Scientist: The target is a DUF5611 domain-containing protein, with this sequence: MSKYLVKVRSFINGKLHEPGDEVEFVGKAGSNLELITGENAVHKEVEKEPSSEELLELDQLRDIYEEMFGERPHKNTSAKTLKEKIDERRKELGV

The starting nanobody is: QVQLVESGGGLVQAGDSLRLSCAASGLSIGYFNMGWFRQAPGREREFVASINYLSVTDYGTDSVKGRFAISRDNAKNTMYLQMNSLKPEDTAVYYCAAQLRFSSYGYYDYWGQGTQVTVSS

Computed backbone of the complex, before any changes:
């Protein structure tokens, strides 16, 4: 069983968790969790929580995506992916 | 941390041109509504120009629209204001600003410290 840092507000093991919480989890962790300890801890150190500016930019990117594509992006879509899709669409529009 | 830093201000003669720059860090300006404002001593802050994430521009008055041009370079994360045919009435501190969300109804969340533009007759 591995211990993870919650990166975004998540419902895990029947409980609501806030960013910065530590939780034990069995299974494949999503991008909402970052490995802290465990037998699978053969990778980089635990990273800091996203800043308020990073979260606000992500929200802005989601709003832009919705306006351009007519639907909300999937909640797990990264800021990088949103930027790529928005930029591709902007090129198509010449903007 | 978001920072907006204006540069390019100074003292010029009426009829001259000047280009202001707004260098940004902590946000990617290409995904935000950006704007220029100005404030002369004893007057209220005045909207000058804006550019949104689709590169649609807006200008505060017809006089500004015919003389000023807002633009940006997303690769340099920098916004510009080209000011042509400057008049003494353009004398002011010029501020760049960023609007974080659409629902802010013209409210700008981040502001630079300003750069002085003085136009002598």
């Amino acid at each position: 069983m591995s211990k993870y840092l919650v990166k975004v507000r998540s419902f895990i093991n029947g409980k609501l968790h806030e960013p910065g919480d530590e939780v034990e989890f069995v299974g494949k962790a999503g991008s909402n969790l970052e490995l802290i300890t465990g037998e699978n801890a053969v990778h980089k150190e635990v990273e800091k929580e996203p800043s308020s500016e990073e979260l606000l930019e992500l929200d802005q990117l989601r709003d832009i995506y919705e306006e351009m594509f007519g639907e909300r992006p999937h909640k797990n879509t990264s800021a990088k992916t949103l930027k790529e899709k928005i930029d591709e669409r902007r090129k198509e529009l010449g903007v | 941390q978001v920072q907006l830093v204006e540069s390019g201000g100074g003292l010029v003669q009426a009829g001259d041109s000047l280009r202001l720059s707004c260098a940004a860090s902590g946000l990617s300006i290409g995904y935000f509504n950006m704007g220029w404002f100005r404030q002369a001593p004893g007057r209220e802050r005045e909207f000058v120009a804006s550019i949104n994430y689709l590169s649609v521009t807006d200008y505060g008055t017809d006089s500004v629209k015919g003389r000023f041009a807002i633009s940006r370079d997303n690769a340099k994360n920098t916004m510009y204001l080209q000011m042509n045919s400057l008049k003494p009435e353009d004398t002011a501190v010029y501020y760049c600003a960023a609007q974080l969300r659409f629902s802010s109804y013209g409210y700008y969340d981040y502001w630079g410290q300003g750069t002085q533009v003085t136009v002598s007759s």

All structures and outcomes here are computed predictions, not measurements.

The first mutant is L54P+F102Y, numbering sequentially along each chain. The binder's Leu54, in CDR2, only grazes target Met68 and Val95, while Phe102, in CDR3, rests against target Asp63. Should we consider this a downgrade from the start?

Colleague: Yes, a predicted downgrade, so the starting design is still the current lead. The mutant has no reliable bound arrangement. Proline may distort CDR2, but its effect cannot be separated from that of the new tyrosine.

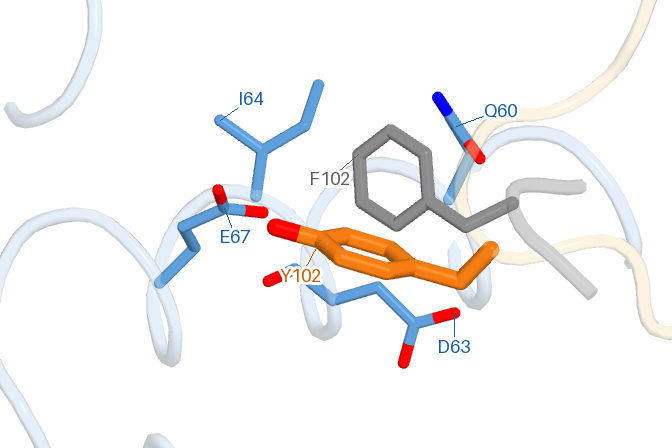
F102Y is overlaid on the earlier pose, with the old side chain gray, the new one orange, and target Gln60, Asp63, Ile64 and Glu67 blue. These views use one predicted model apiece and draw its polar contacts as dashes; a bond that most other predictions lack is treated as absent in the text.

Scientist: In F32L+Y53F, CDR1's Phe32 lies against target Glu57 and Gln60. CDR2's Tyr53 touches target Ile64 and hydrogen-bonds to Glu67 and, through backbone, to Arg90. Is the pair predicted to strengthen or weaken binding?

Colleague: Predicted to weaken it, with no trustworthy placement on the target. One swap removes an aromatic ring and the other a hydroxyl, and either loss could be responsible.

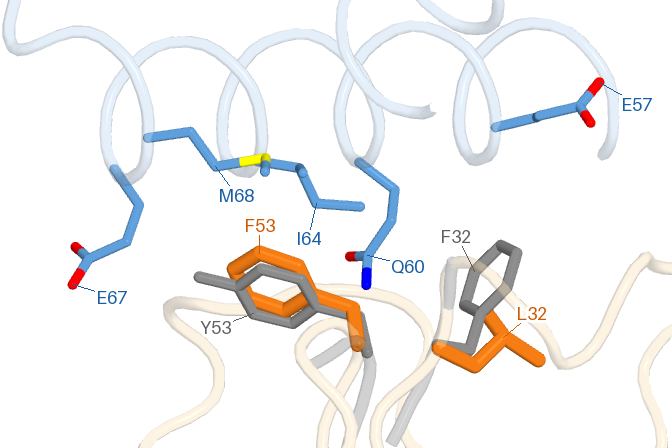
F32L+Y53F is shown with target Glu57, Gln60, Ile64, Glu67 and Met68.

Scientist: CDR1's Tyr31 nestles among the target's helical residues Leu61, Ile64, Lys83 and Ile86, with a hydrogen bond to Asp87 and a backbone one to Gln60. How would you characterise the impact of Y31D on the bound state?

Colleague: The modelled bound state is destabilised, and its geometry is uncertain. Aspartate probably leaves that largely hydrophobic pocket unfilled while bringing a negative charge close to target Asp87.

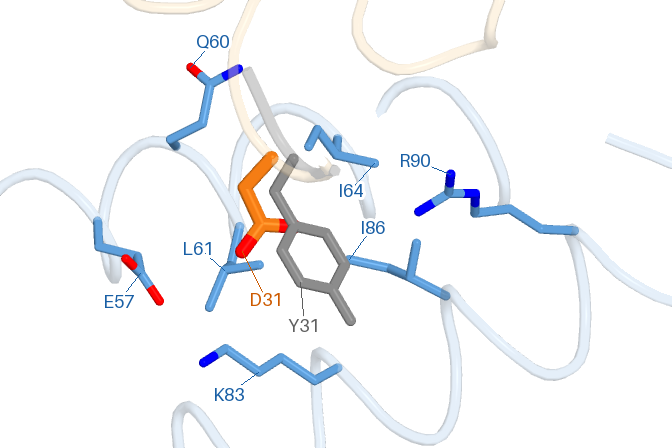
Y31D is overlaid on the earlier pose among target Leu61, Ile64, Lys83 and Ile86.

Scientist: Back to binder Leu54 and its faint contact with target Met68 and Val95. If L54M went in, would the complex be more or less stable?

Colleague: About equally stable in the prediction, so the swap is not kept. Met54 does settle against target Met68, but trading one flexible hydrophobic side chain for another seems to bring little net benefit.

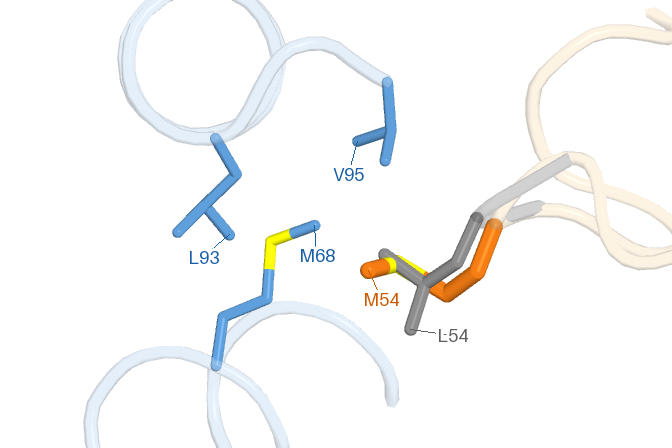
L54M appears beside target Met68, Leu93 and Val95.

Scientist: G30P+Y31F changes neighbours in CDR1. Gly30 makes a backbone hydrogen bond to target Arg90, and Tyr31 fills its pocket while bonding to target Asp87. Is this mutant expected to bind more tightly than the current lead?

Colleague: No, it is expected to bind less tightly, and no convincing pose emerges. Phenylalanine lacks the hydroxyl for the Asp87 bond, and proline restricts the backbone near Arg90. Either or both might account for it.

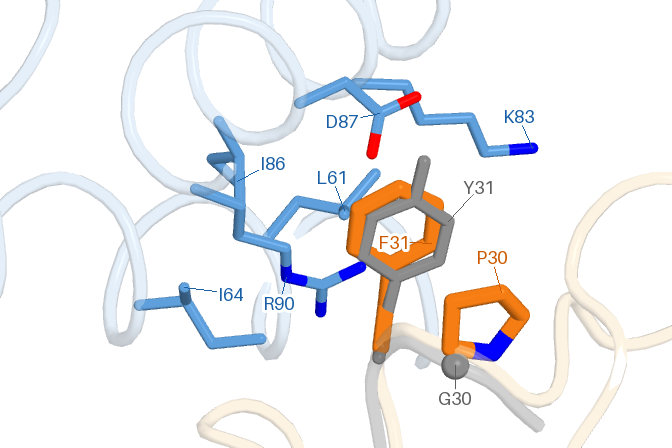
G30P+Y31F is shown with target Leu61, Ile64, Ile86, Asp87 and Arg90.

Scientist: Ser28, also in CDR1, hydrogen-bonds to target Lys83 and has a backbone bond to Glu57. Would S28T count as a downgrade?

Colleague: No, the prediction is essentially a lateral move, and serine stays. Thr28 keeps the backbone bond and exchanges the Lys83 bond for one to Glu57. The polar contact gained plausibly offsets the one lost.

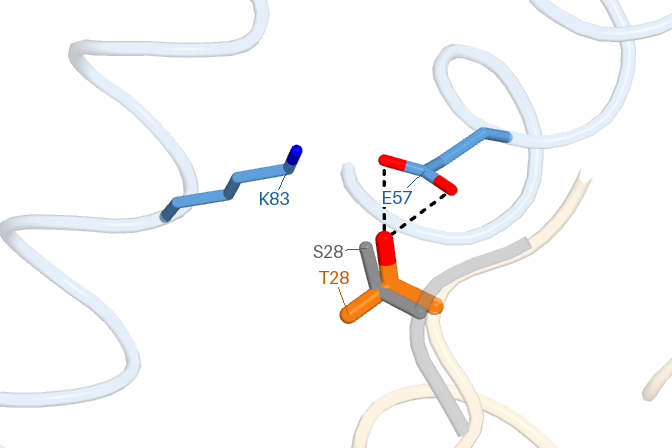
S28T is drawn with target Glu57 and Lys83.

Scientist: Y31H puts a different ring where binder Tyr31 meets target Leu61, Ile64, Lys83, Ile86 and Asp87. Does predicted binding strengthen or weaken?

Colleague: It is predicted to weaken, leaving no dependable contacts to inspect. Histidine is smaller and more polar, so it may be unable both to fill the pocket and to reach Asp87.

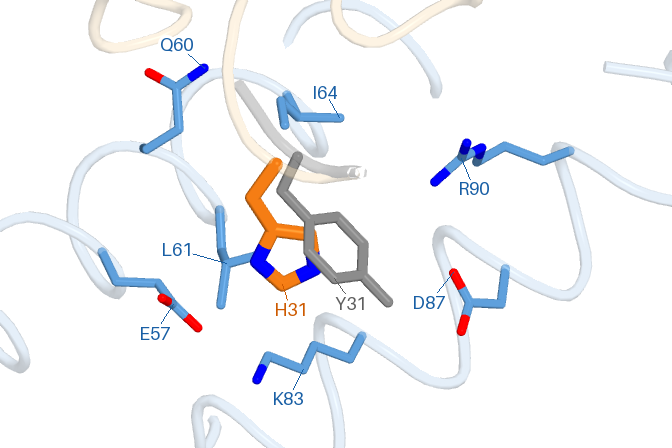
Y31H is superimposed on the earlier pose near target Leu61, Ile64, Lys83 and Asp87.

Scientist: Binder Tyr53 leans on target Ile64 and bonds to Glu67 and Arg90. What does Y53G do to the bound state?

Colleague: The computed bound state is destabilised, with the binder's position unresolved. Glycine removes the whole ring, which probably sacrifices the packing against Ile64 and may loosen CDR2 as well.

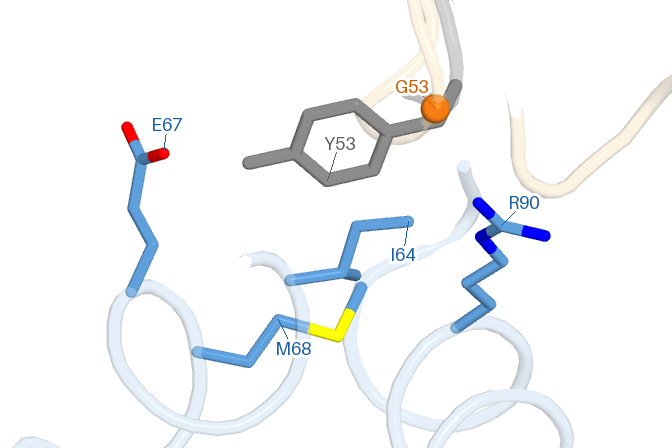
Y53G is shown with target Ile64, Glu67, Met68 and Arg90.

Scientist: Asp58, in CDR2, has no consistent contact with the target. Would D58S make the complex more or less stable?

Colleague: About equally stable, as modelled, and the current lead is unchanged. Ser58 finds no lasting partner either, which suggests that this position lies outside the binding surface.

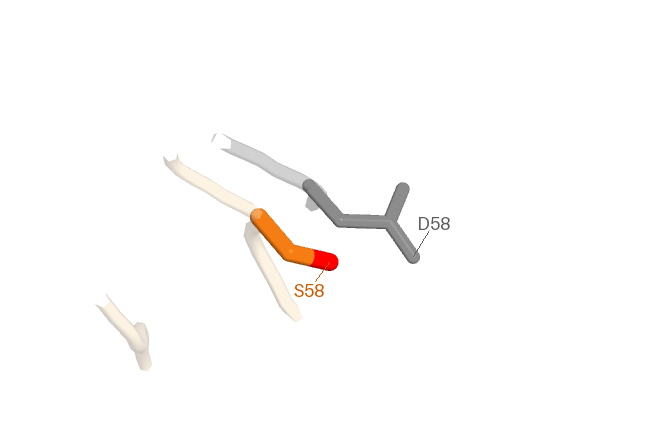
D58S is shown with no target residue near enough to draw.

Scientist: G26Y+G30Q replaces two CDR1 glycines. Gly26 just brushes target Glu53, and Gly30 has its backbone bond to target Arg90. Does the mutant bind more tightly than the current lead in the prediction?

Colleague: No, predicted binding is less tight, and there is no clear pose to explain why. A bulky side chain could crowd or reshape the loop, but this pair does not tell us at which position.

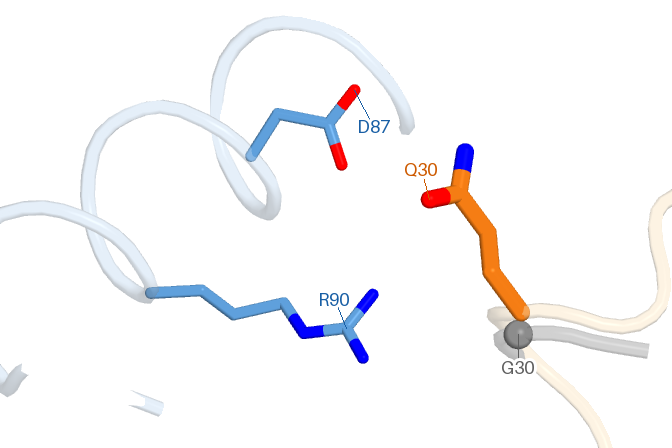
The G30Q swap appears with target Asp87 and Arg90.

Scientist: CDR1's Leu27 makes only glancing contact with target Glu57. Should L27Y be considered a downgrade from the current lead?

Colleague: Yes, a predicted downgrade, without a well-defined complex. So slight a contact does not explain the result. Leucine may help hold CDR1 in shape, in a space that suits tyrosine poorly.

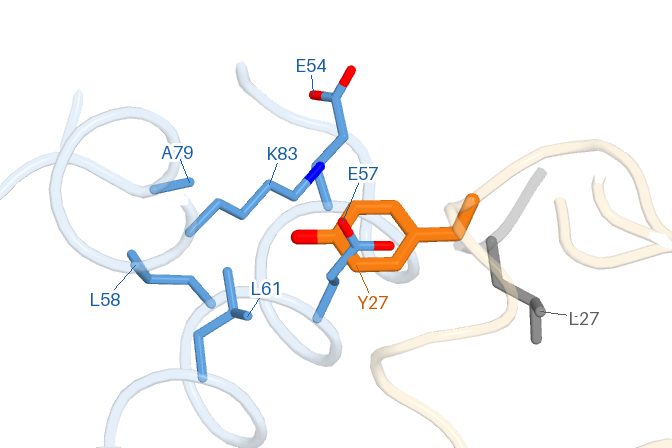
L27Y is overlaid on the earlier pose near target Glu54, Glu57, Leu58, Leu61 and Lys83.

Scientist: L27Q+L100Y changes that same leucine by target Glu57, along with CDR3's Leu100, which sits against target Leu56. Is binding predicted to strengthen or weaken?

Colleague: Predicted to weaken, and the new contacts cannot be assigned with confidence. Polar glutamine might unsettle CDR1, or tyrosine might be too large for the leucine-to-leucine contact.

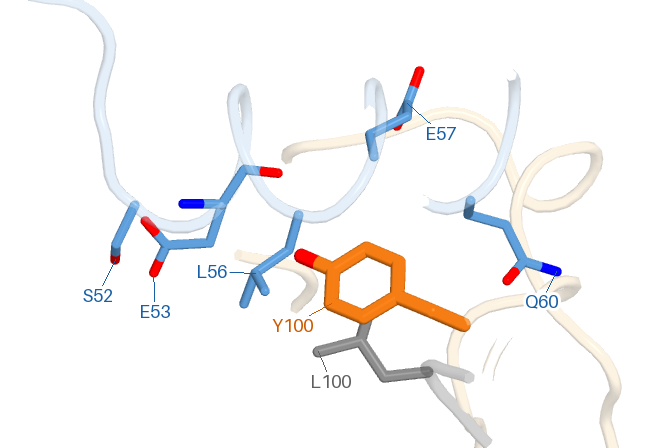
The L100Y swap is placed on the earlier pose beside target Glu53, Leu56, Glu57 and Gln60.

Scientist: Now take F32L alone, replacing the binder ring that lies against target Glu57 and Gln60. How would you describe its effect on the bound state?

Colleague: The predicted bound state is destabilised, again with no reliable pose. This swap is therefore unfavourable even without Y53F. A broad, flat ring probably covers that stretch of helix better than branched leucine does.

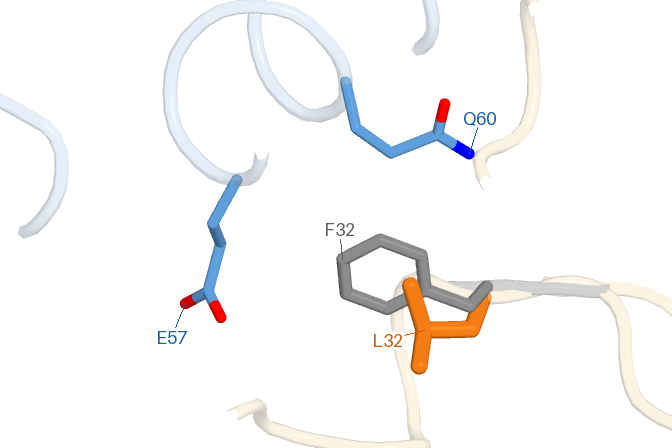
F32L is overlaid on the earlier pose with target Glu57 and Gln60.

Scientist: Binder Phe102 rests against target Asp63. If F102R went in, would the complex be more or less stable?

Colleague: More stable, by prediction, and this mutant becomes the current lead. Arg102 still lies against Asp63 and now forms a salt bridge with it. A positive side chain likely suits this acidic patch better than an uncharged ring.

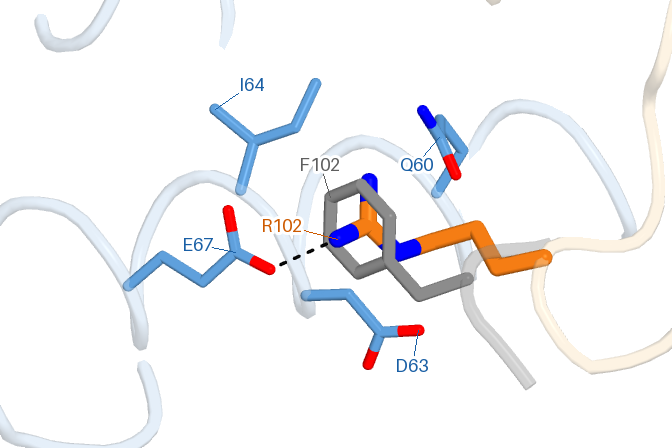
F102R is shown with target Gln60, Asp63, Ile64 and Glu67.

Scientist: On top of F102R comes G30E, at the glycine whose backbone bonds to target Arg90. Is it expected to bind more tightly than the current lead?

Colleague: Yes, more tightly in the prediction, so G30E is carried forward too. Glu30 forms a salt bridge with Arg90 in place of the backbone bond. That apparently outweighs its closeness to the target's negative Asp87 and the loss of binder Arg102's packing against target Asp63, where the salt bridge survives.

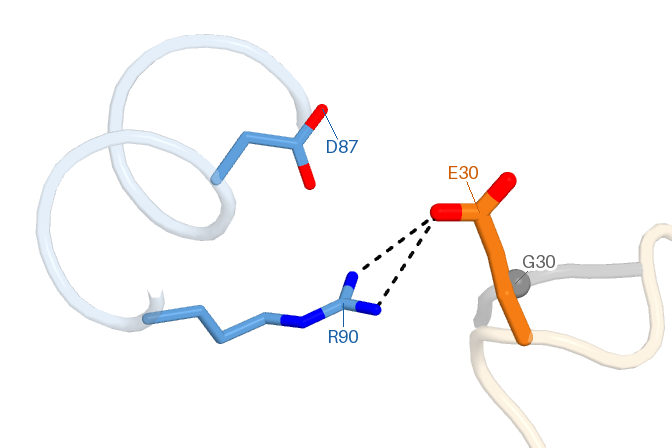
G30E is drawn beside target Asp87 and Arg90.

Scientist: With both swaps in place, L27S puts a small polar residue where binder Leu27 skims target Glu57. Is that a downgrade?

Colleague: Yes, a large predicted downgrade, with no credible bound arrangement. Direct contacts again offer little explanation. Since both bulky tyrosine and small serine fare worse on their own, I suspect that leucine's size and hydrophobicity support the shape of CDR1.

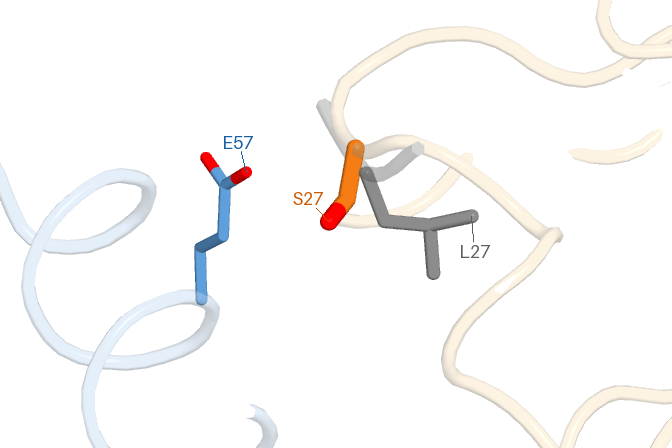
L27S appears with target Glu57.

Scientist: Next is F32Y+Y53W. In the current lead, Phe32 touches target Gln60. Tyr53 lies across target Ile64, Glu67 and Met68, with a hydrogen bond to Glu67 and a backbone one to Arg90. Is the pair predicted to strengthen or weaken binding?

Colleague: Predicted to strengthen it, and both swaps join the current lead. Tyr32 keeps the Gln60 contact and adds a hydrogen bond to target Glu57. Trp53 retains the packing against Ile64 and Glu67 and the backbone bond, but gives up the Glu67 hydrogen bond and the Met68 contact. Meanwhile, binder Leu54 now meets Met68, and binder Arg101 meets Ile64. The added bond and the rearranged packing may both help, though neither swap can be credited alone.

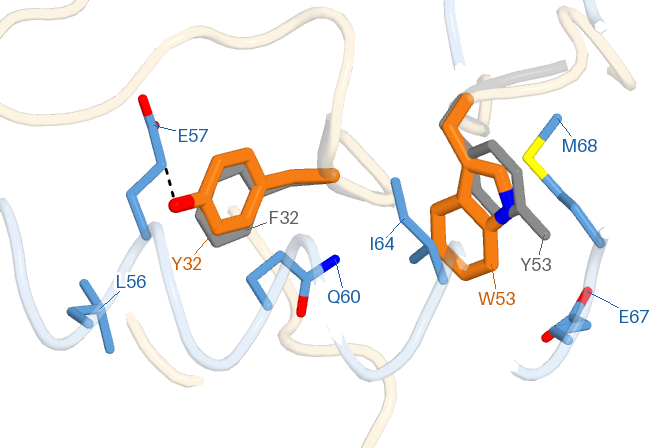
F32Y+Y53W is shown with target Glu57, Gln60, Ile64, Glu67 and Met68.

Scientist: E30I+R101T removes two charges. Binder Glu30 pairs with target Arg90, close to Asp87. CDR3's Arg101 stretches along target Asp63, Ile64 and Glu67, with a salt bridge to Glu67 and a backbone bond to Gln60. What is the impact on the bound state?

Colleague: The modelled bound state is greatly destabilised, so neither swap is kept. Ile30 rests against Arg90, while Thr101 keeps the Asp63 contact and backbone bond and adds a hydrogen bond to Gln60. Both salt bridges vanish, as does the bond from binder Tyr32 to target Glu57, and binder Trp53 replaces Leu54 against target Met68. Lost charge pairing is a likely cause, but each swap's share is unknown.

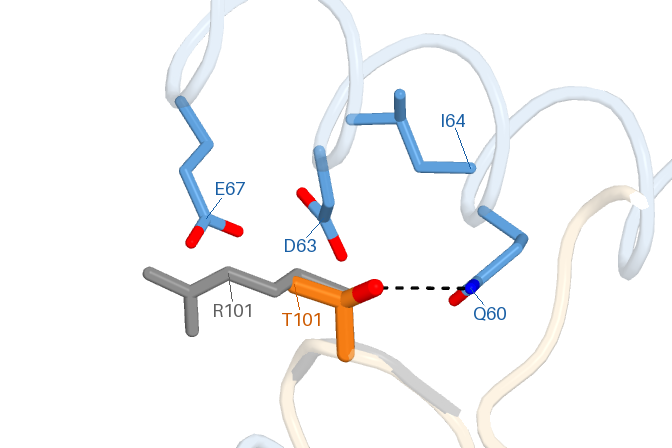
R101T is shown with the old binder laid onto the new pose, beside target Gln60, Asp63, Ile64 and Glu67.

Scientist: In the current lead, Leu54 sits against target Met68. With L54E, would the complex be more or less stable?

Colleague: Far less stable, according to the prediction, and no firm pose is found. Glutamate would bring a charge to a hydrophobic contact near the target's acidic Glu67. That could explain why it fares badly where methionine is tolerated in the starting design.

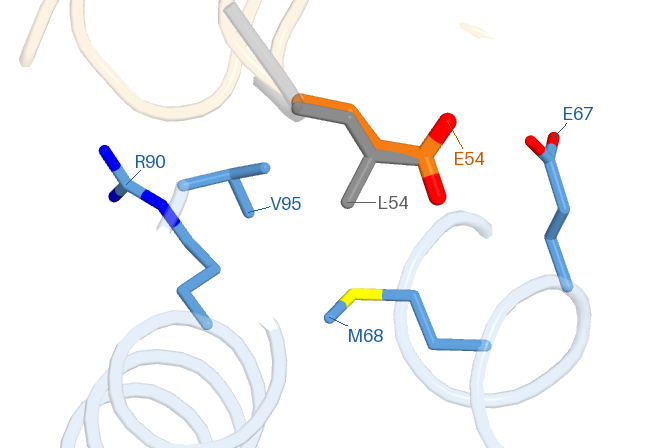
L54E is overlaid on the earlier pose near target Glu67, Met68, Arg90 and Val95.

Scientist: Which design comes out best overall?

Colleague: The one carrying G30E+F32Y+Y53W+F102R. It is predicted to bind far better than the start, and its interface is modelled with confidence. Its sequence is: QVQLVESGGGLVQAGDSLRLSCAASGLSIEYYNMGWFRQAPGREREFVASINWLSVTDYGTDSVKGRFAISRDNAKNTMYLQMNSLKPEDTAVYYCAAQLRRSSYGYYDYWGQGTQVTVSS

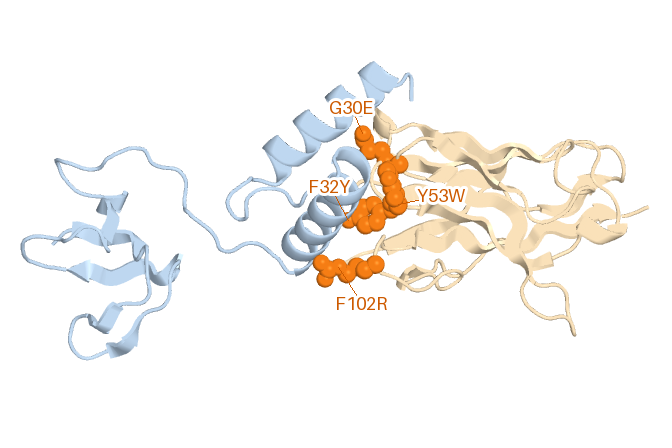
The whole final complex has the target in pale blue and the binder in pale orange, with side chains that differ from the start as orange spheres.

Scientist: What does this target want from a binder, then?

Colleague: The predictions favour aromatic side chains against its helices, surrounded by complementary charges. Binder Tyr31 fills the pocket formed by target Leu61, Ile64, Lys83 and Ile86 and bonds to Asp87. Binder positions 32 and 53 favour rings too, with tyrosine and tryptophan the best pairing tried, covering target Gln60, Ile64 and Glu67.

Around that core, the favoured salt bridges run from binder Glu30 to target Arg90, and from binder Arg101 and Arg102 to target Glu67 and Asp63, respectively. Single swaps support the choices at 30 and 102, whereas Arg101 is changed only as part of a pair. Some like charges remain close: binder Glu30 to target Asp87, binder Arg102 to target Arg72, and the binder's own framework Arg72 to target Arg90.

At the edges, the predictions favour a hydrophobic residue at binder position 54 for target Met68, and the best design keeps Leu100 and Tyr110 against target Leu56. S28T and D58S make little difference. The predictions argue against replacing binder Tyr31, removing the rings at 32 or 53, placing a negative charge at 54, or treating Leu27 as free to change just because it scarcely meets the target.